# Nanobody mutations against a DUF3572 domain-containing protein

Target, a DUF3572 domain-containing protein from Pseudomonadota: MRDRDSNEDAEALALRALVWTLVEPDRAMRLLSVTGLEPHDLRARASDPTVLSAALGFLENHEPDLIACAESLGVKPEALVRAHAKLDQGEFEA

Starting nanobody, numbered sequentially: QVQLVESGGGLVQPGRSLRLSCAASGYSISGLLMAWYRQAPGKQRELVASIYEESLTYYADSVKGRFTISRDNGKNTVYLQMNSLKPEDTAVYYCNVILDPYWGQGTQVTVSS

Predicted starting complex, target first:
């Protein structure tokens, strides 16, 4: 049950984290700058695992934002890190 | 020409409900990350809810369980159902595509006795 919910939870959690990142203009601009994404990518490809993974990776590389995001979403920071790993395909390494 | 027009606001008593509409013209909202924002006097505009496709949603903590965002791509419209309204929900509500710098007039919601 939780393993199946974890995959759906990972995409949903990542979208919530992406939107949280975008609500503050300076943070949104840093996301675009660090990831190389364009505003179009965030508007039209929000469910794309590569876009969602990039957003979570951005948060992981700036601990104050990672902690603040987790607190706002009501999860532990580790949940965001786990979601990132699932979306980043690292969980499927041979 | 692209326009988003918000409507459905009003003056209501605490505990009542309102349904806001955001009608788009000039292009299709299908496939876009749409959001509702609000701005109370003297405060920064804040995101209230967002929706991608029909089911990937985000809500601010202050509105979870009370507000529901939805979309009808056939009518090119996004909705915000606001239940159990509180005085703290008083604001001008705006609809927009995420990261779009152009804003409409918004629709005023006032929750007061």

All structures and binding outcomes reported here were computed, and none was measured.

## Ser30 to Asp and Leu56 to Met

The first candidate carried the binder mutations Ser30 to Asp in CDR1 and Leu56 to Met in CDR2, and its modeled binding appeared about unchanged. Position 30 had no stable contact in either form. Met56 kept the contact with target Leu15 and added Ala12, while binder Leu32 lost target Arg43. The starting design remained the reference.

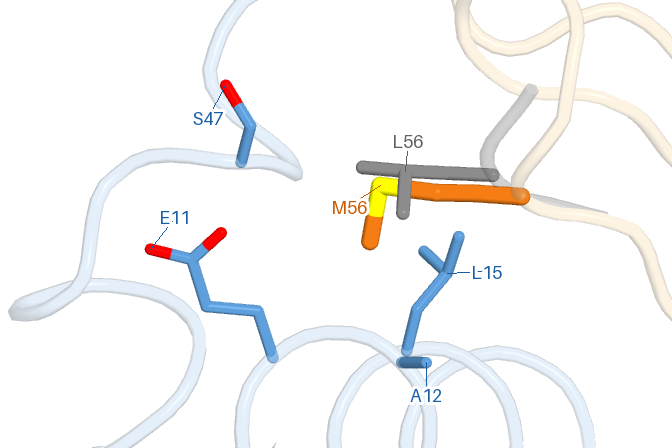
Leu56 to Met near target Glu11, Ala12, Leu15 and Ser47, with the old side chain in gray, the new one in orange and target residues in blue. The close-ups each come from a single predicted structure, whose polar contacts are dashed; the description keeps to bonds found in a majority of the models.

## Leu32 to Tyr and Leu56 to Met

The variant combining Leu32 to Tyr in CDR1 with Leu56 to Met showed essentially unchanged predicted binding. Tyr32 retained target Arg43 but not Ala44, and binder Tyr52 lost target Ala46. Met56 rested against target Leu15 as leucine had, consistent with the similar size and hydrophobicity of the two side chains. Neither mutation was kept.

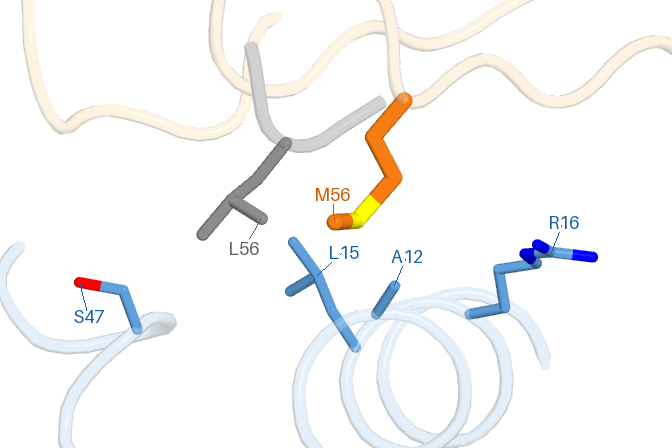
Leu56 to Met beside target Ala12, Leu15, Arg16 and Ser47.

## Tyr58 to Leu and Pro101 to Asp

According to the model, Tyr58 to Leu in CDR2 with Pro101 to Asp in CDR3 strengthened the interface. Leu58 held target Val19 and also reached Trp20, a helical, nonpolar patch suited to an aliphatic side chain. Position 101 had no persistent contact before or after, and binder Val97 lost target Arg43. The gain could not be assigned to either mutation, and both entered the reference.

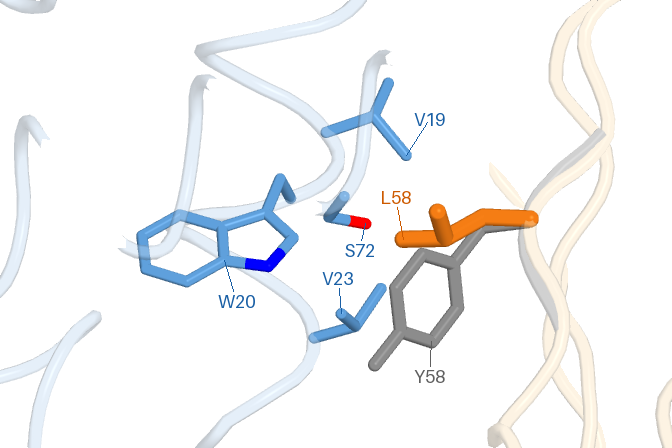
Tyr58 to Leu near target Val19, Trp20, Val23 and Ser72, with the earlier binder superposed on the new pose.

## Leu56 to Phe and Leu58 to Thr

Within the binder, Leu56 to Phe with Leu58 to Thr decreased the predicted affinity. Phe56 added target Ala12 to the Leu15 contact, but Thr58 exchanged target Val19 and Trp20 for Arg16. Threonine may have been too short and polar to cover that nonpolar patch. The reference was retained.

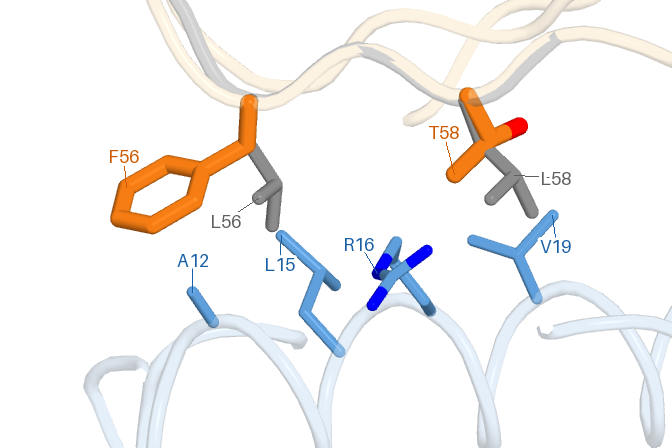
Leu56 to Phe and Leu58 to Thr near target Ala12, Leu15, Arg16 and Val19, with the earlier binder superposed on the new pose.

## Tyr52 to Val and Leu56 to Gln

Two CDR2 mutations, Tyr52 to Val and Leu56 to Gln, were modeled next and appeared to impair binding. Val52 kept target Leu15 and traded Ala46 for Val19, while binder Leu33 picked up Ala46. Gln56 moved from target Leu15 to Arg16, so the loss of a hydrophobic partner for Leu15 may have contributed. The candidate was set aside.

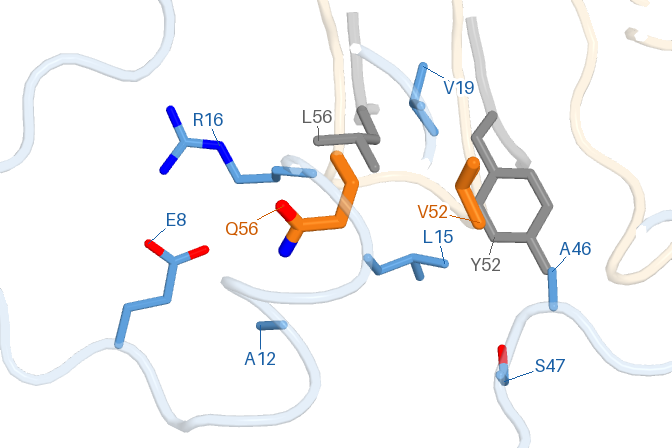
Tyr52 to Val and Leu56 to Gln among target Ala12, Leu15, Arg16, Val19 and Ala46.

## Leu58 to Phe and Leu99 to Pro

The Leu58 to Phe and Leu99 to Pro variant showed poorer predicted binding. Phe58 left target Val19 and Trp20 for Leu73. In CDR3, Leu99 had lain against target Leu22, Pro39 and Leu42 and formed a backbone hydrogen bond to Arg43. Proline, which has no backbone NH, lost that bond and only grazed the site. A new salt bridge from binder Asp100 to target Arg43 evidently did not compensate, and the reference stood.

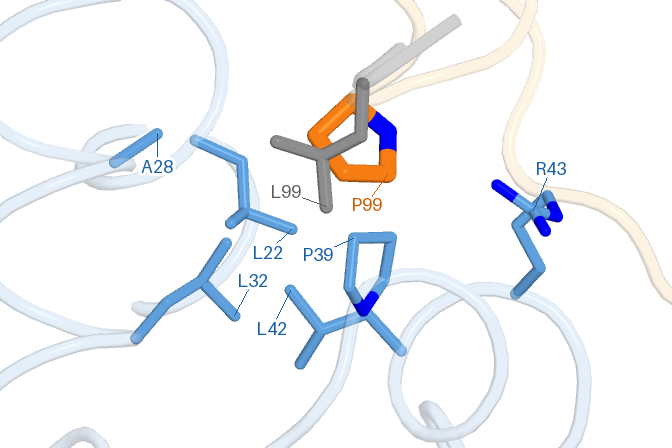
Leu99 to Pro near target Leu22, Pro39, Leu42 and Arg43.

## Tyr52 to Val and Leu56 to Met

The model indicated that Tyr52 to Val with Leu56 to Met weakened the interface. Both positions still contacted target Leu15, but the smaller Val52 no longer reached Ala46. Binder Val97 regained target Arg43. Because Met56 had appeared in two neutral candidates, Val52 was the likelier liability in this background. Neither mutation was adopted.

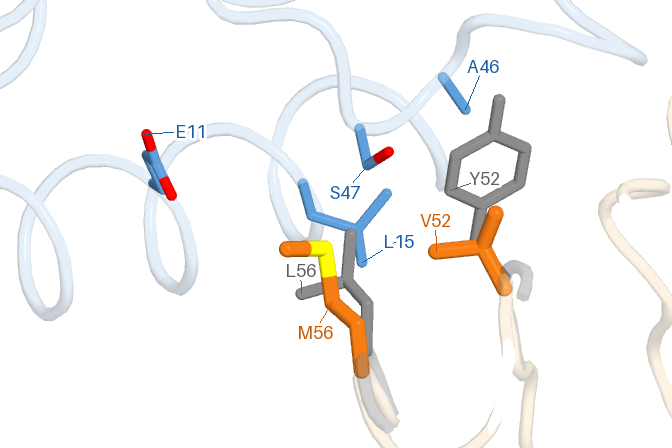
Tyr52 to Val and Leu56 to Met near target Glu11, Leu15, Ala46 and Ser47, with the earlier binder superposed on the new pose.

## Leu56 to Val and Ile98 to Gln

Changing Leu56 to Val and Ile98 to Gln lowered the binder's computed affinity. Val56 stayed on target Leu15. In CDR3, Ile98 had contacted target Leu22 and Val23, whereas Gln98 kept only Val23, and binder Leu99 gained the target's Leu32. A polar amide was plausibly a poorer match for this aliphatic surface, although the shorter Val56 may also have mattered. The reference was unchanged.

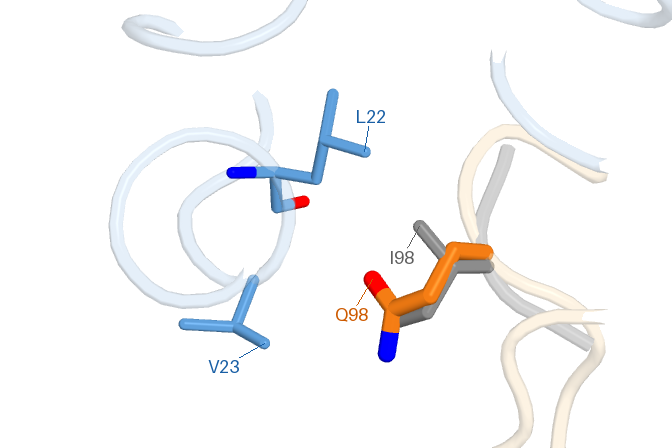
Ile98 to Gln beside target Leu22 and Val23.

## Ser50 to Tyr and Ile98 to Glu

When Ser50 to Tyr in CDR2 was modeled with Ile98 to Glu, binding appeared severely impaired. No reliable pose emerged, so new contacts could not be read. Ser50 had lightly touched target Val19 and Val23, where tyrosine may not have fitted, and Glu98 would have put a charge beside target Leu22 and Val23. The candidate was discarded.

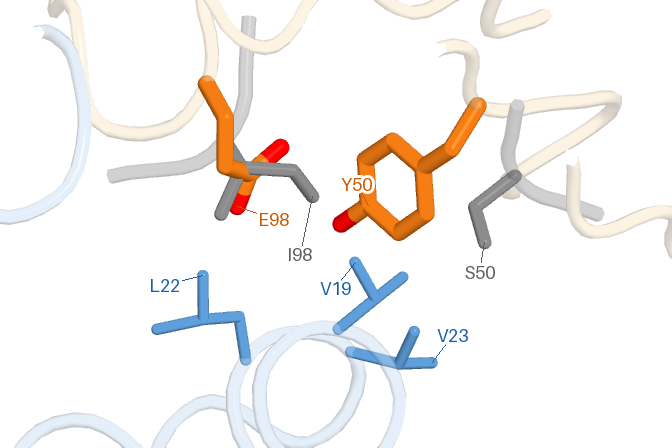
Ile98 to Glu and Ser50 to Tyr near target Val19, Leu22 and Val23.

## Tyr52 to His and Leu99 to Glu

The variant with Tyr52 to His and Leu99 to Glu showed much poorer predicted binding. It could not be placed on the target with confidence. Tyr52 had covered target Leu15 and Ala46, and Leu99 had occupied the site formed by target Leu22, Pro39 and Leu42. Burying a carboxylate there would probably be costly, even near Arg43, but the histidine's share was unknown. Neither mutation was kept.

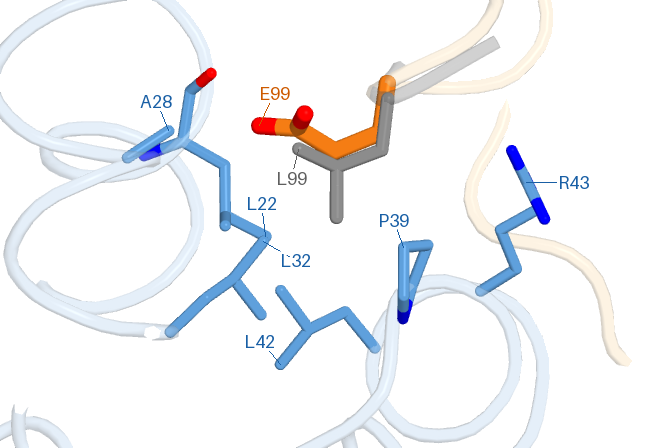
Leu99 to Glu among target Leu22, Pro39, Leu42 and Arg43.

## Tyr52 to Val and Leu58 to Tyr

In the model, Tyr52 to Val with Leu58 to Tyr greatly strengthened the interface. Val52 kept target Leu15 and Ala46 and added Ser47, while the restored Tyr58 extended from target Val19 and Trp20 to Arg16. Binder Leu32, Leu33 and Leu47 gained target Ala44, Ala46 and Val19, respectively. Binder Leu33 lost target Val19, and binder Ile98 and Leu99 both lost target Leu22.

These scattered changes suggested that the binder had settled differently. Val52 had appeared in two weaker candidates with Leu58, so its value probably depended on its neighbors. This candidate became the reference.

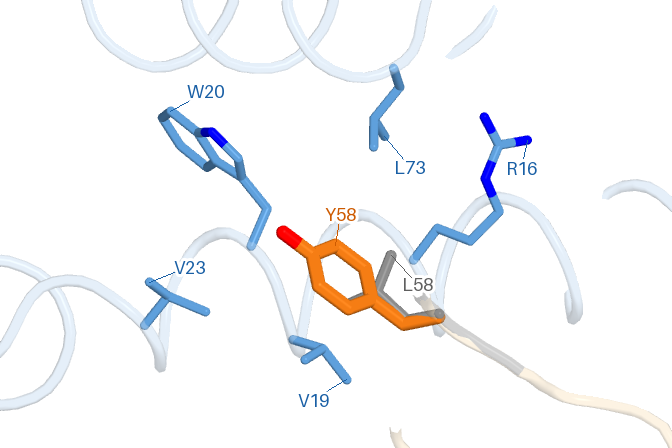
Leu58 to Tyr near target Arg16, Val19 and Trp20, with the earlier binder superposed on the new pose.

## Glu53 to Lys and Leu56 to Met

Within CDR2, Glu53 to Lys with Leu56 to Met increased the predicted affinity. Glu53 had touched and hydrogen-bonded to target Ser47, whereas Lys53 had no lasting contact. Met56 kept target Glu11, Leu15 and Ser47 but dropped Ala12. The contacts therefore did not explain the gain, though lysine may have suited the target's net negative charge. Both mutations joined the reference.

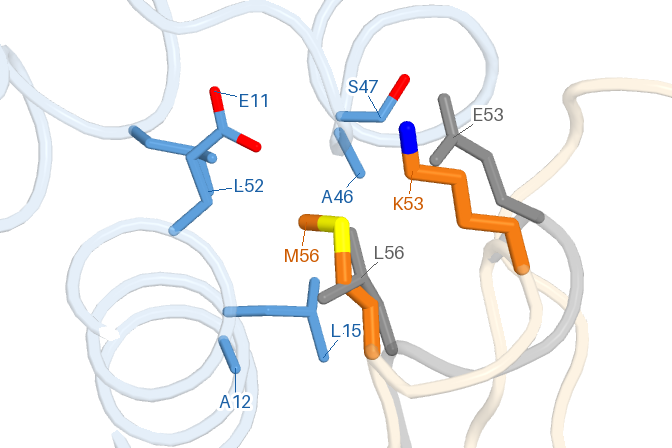
Leu56 to Met and Glu53 to Lys near target Glu11, Ala12, Leu15 and Ser47.

## Tyr58 to Trp and Ile98 to Gln

The next candidate, Tyr58 to Trp with Ile98 to Gln, was predicted to bind far more weakly. Its pose was too uncertain to assign contacts. Tyr58 had spanned target Arg16, Val19 and Trp20, where an indole may have been too bulky. Ile98 had by then rested on target Arg43, and Gln98 had already featured in a weaker candidate, so either mutation could have been responsible. The reference was retained.

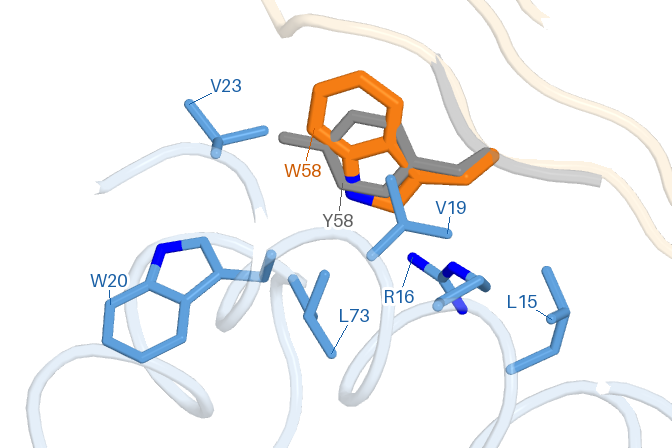
Tyr58 to Trp near target Arg16, Val19 and Trp20, with the variant superposed on the earlier design's pose.

## Ser55 to Gly and Met56 to Leu

The Ser55 to Gly and Met56 to Leu variant showed poorer computed binding. Position 55 in CDR2 only brushed target Ala12 in either form, and Leu56 added Ala12 to the contacts methionine had made. Binder Ile98 gained a backbone hydrogen bond to target Arg43, while binder Ser50 lost target Val19. These changes offered no clear explanation, although glycine may have loosened the loop. The candidate was not adopted.

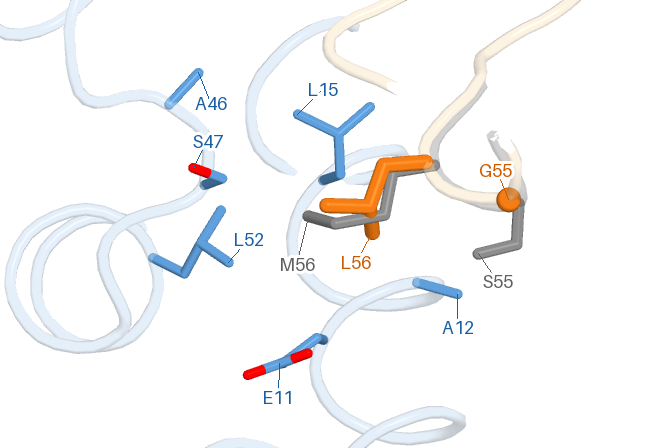
Met56 to Leu and Ser55 to Gly near target Glu11, Ala12, Leu15 and Ser47.

## Tyr58 to Arg and Leu99 to Met

The model indicated that Tyr58 to Arg with Leu99 to Met sharply weakened the interface. No dependable pose was found. Arg58 would have replaced the ring on target Val19 and Trp20 with a positive charge next to Arg16. Methionine remained hydrophobic but may not have reproduced leucine's fit against target Pro39 and Leu42. The reference stood.

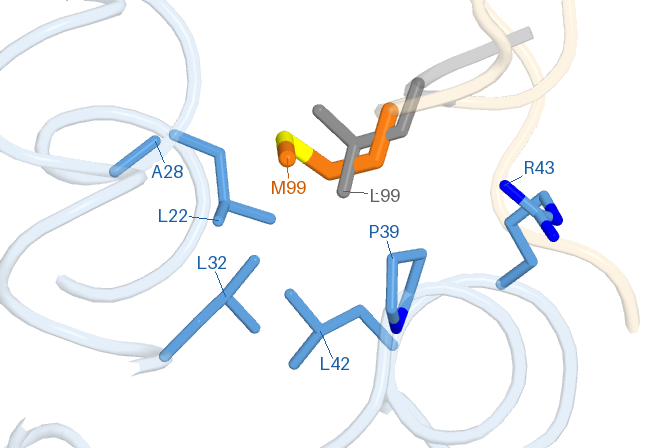
Leu99 to Met near target Leu22, Pro39, Leu42 and Arg43.

## Leu32 to Phe and Leu99 to Ile

Changing Leu32 to Phe and Leu99 to Ile greatly decreased the binder's predicted affinity. The complex could not be modeled with confidence. Binder Leu32 had contacted target Ala44, and Leu99 had contacted target Pro39 and Leu42 while its backbone bonded to Arg43. Both substitutions were hydrophobic, which pointed to shape, whether the larger ring or isoleucine's branching near the backbone. Neither was kept.

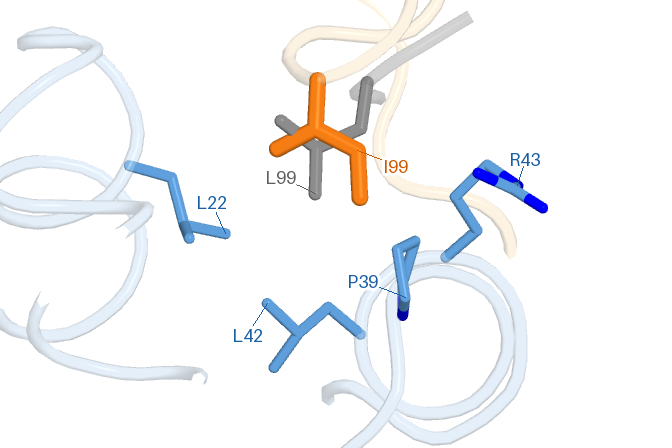
Leu99 to Ile among target Leu22, Pro39, Leu42 and Arg43.

## The final design and what the predictions favored

The best design carried Tyr52 to Val, Glu53 to Lys, Leu56 to Met and Pro101 to Asp, with Tyr58 restored. It was predicted to bind far better than the starting nanobody, through a confidently modeled interface.

Final sequence: QVQLVESGGGLVQPGRSLRLSCAASGYSISGLLMAWYRQAPGKQRELVASIVKESMTYYADSVKGRFTISRDNGKNTVYLQMNSLKPEDTAVYYCNVILDDYWGQGTQVTVSS

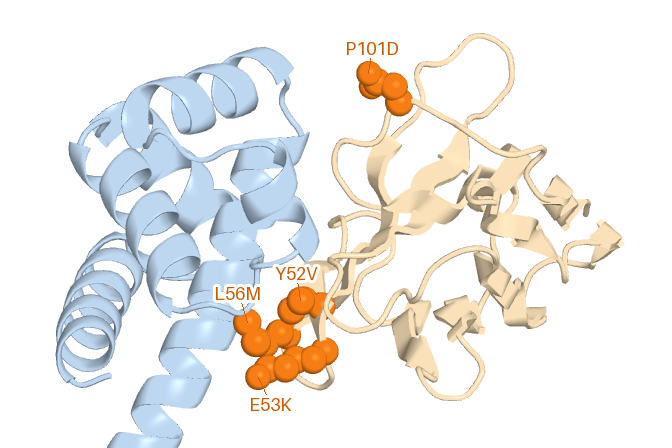
The final complex, with the target in pale blue, the binder in pale orange and side chains that differ from the start as orange spheres.

The predictions favored largely hydrophobic coverage of two target regions. Along the first helix, binder Val52 and Met56 shared target Leu15 and reached the loop residue Ser47. Binder Tyr58 spanned target Arg16, Val19 and Trp20, while framework Leu47 covered Val19 and Val23 and the small Ser50 also met Val19. Valine was favored at position 52 only alongside Tyr58, and methionine or leucine suited position 56.

In the second region, binder Leu99 lay against target Pro39 and Leu42. Target Arg43 formed hydrogen bonds with the backbones of binder Leu99 and Leu33 and was flanked by binder Val97 and Ile98. Binder Leu32 and Leu33 covered target Ala44 and Ala46, respectively.

Because mutations were made in pairs, individual effects remained inferences. With that limit, the predictions favored keeping Leu99, since every candidate that replaced it fared worse, even with a similar side chain. They also argued against polar or charged residues at binder position 98, glutamine at 56, a large ring at 50, and threonine, phenylalanine, tryptophan or arginine at 58. Further positive charge near target Arg16, which already lay close to binder Lys64, also appeared best avoided.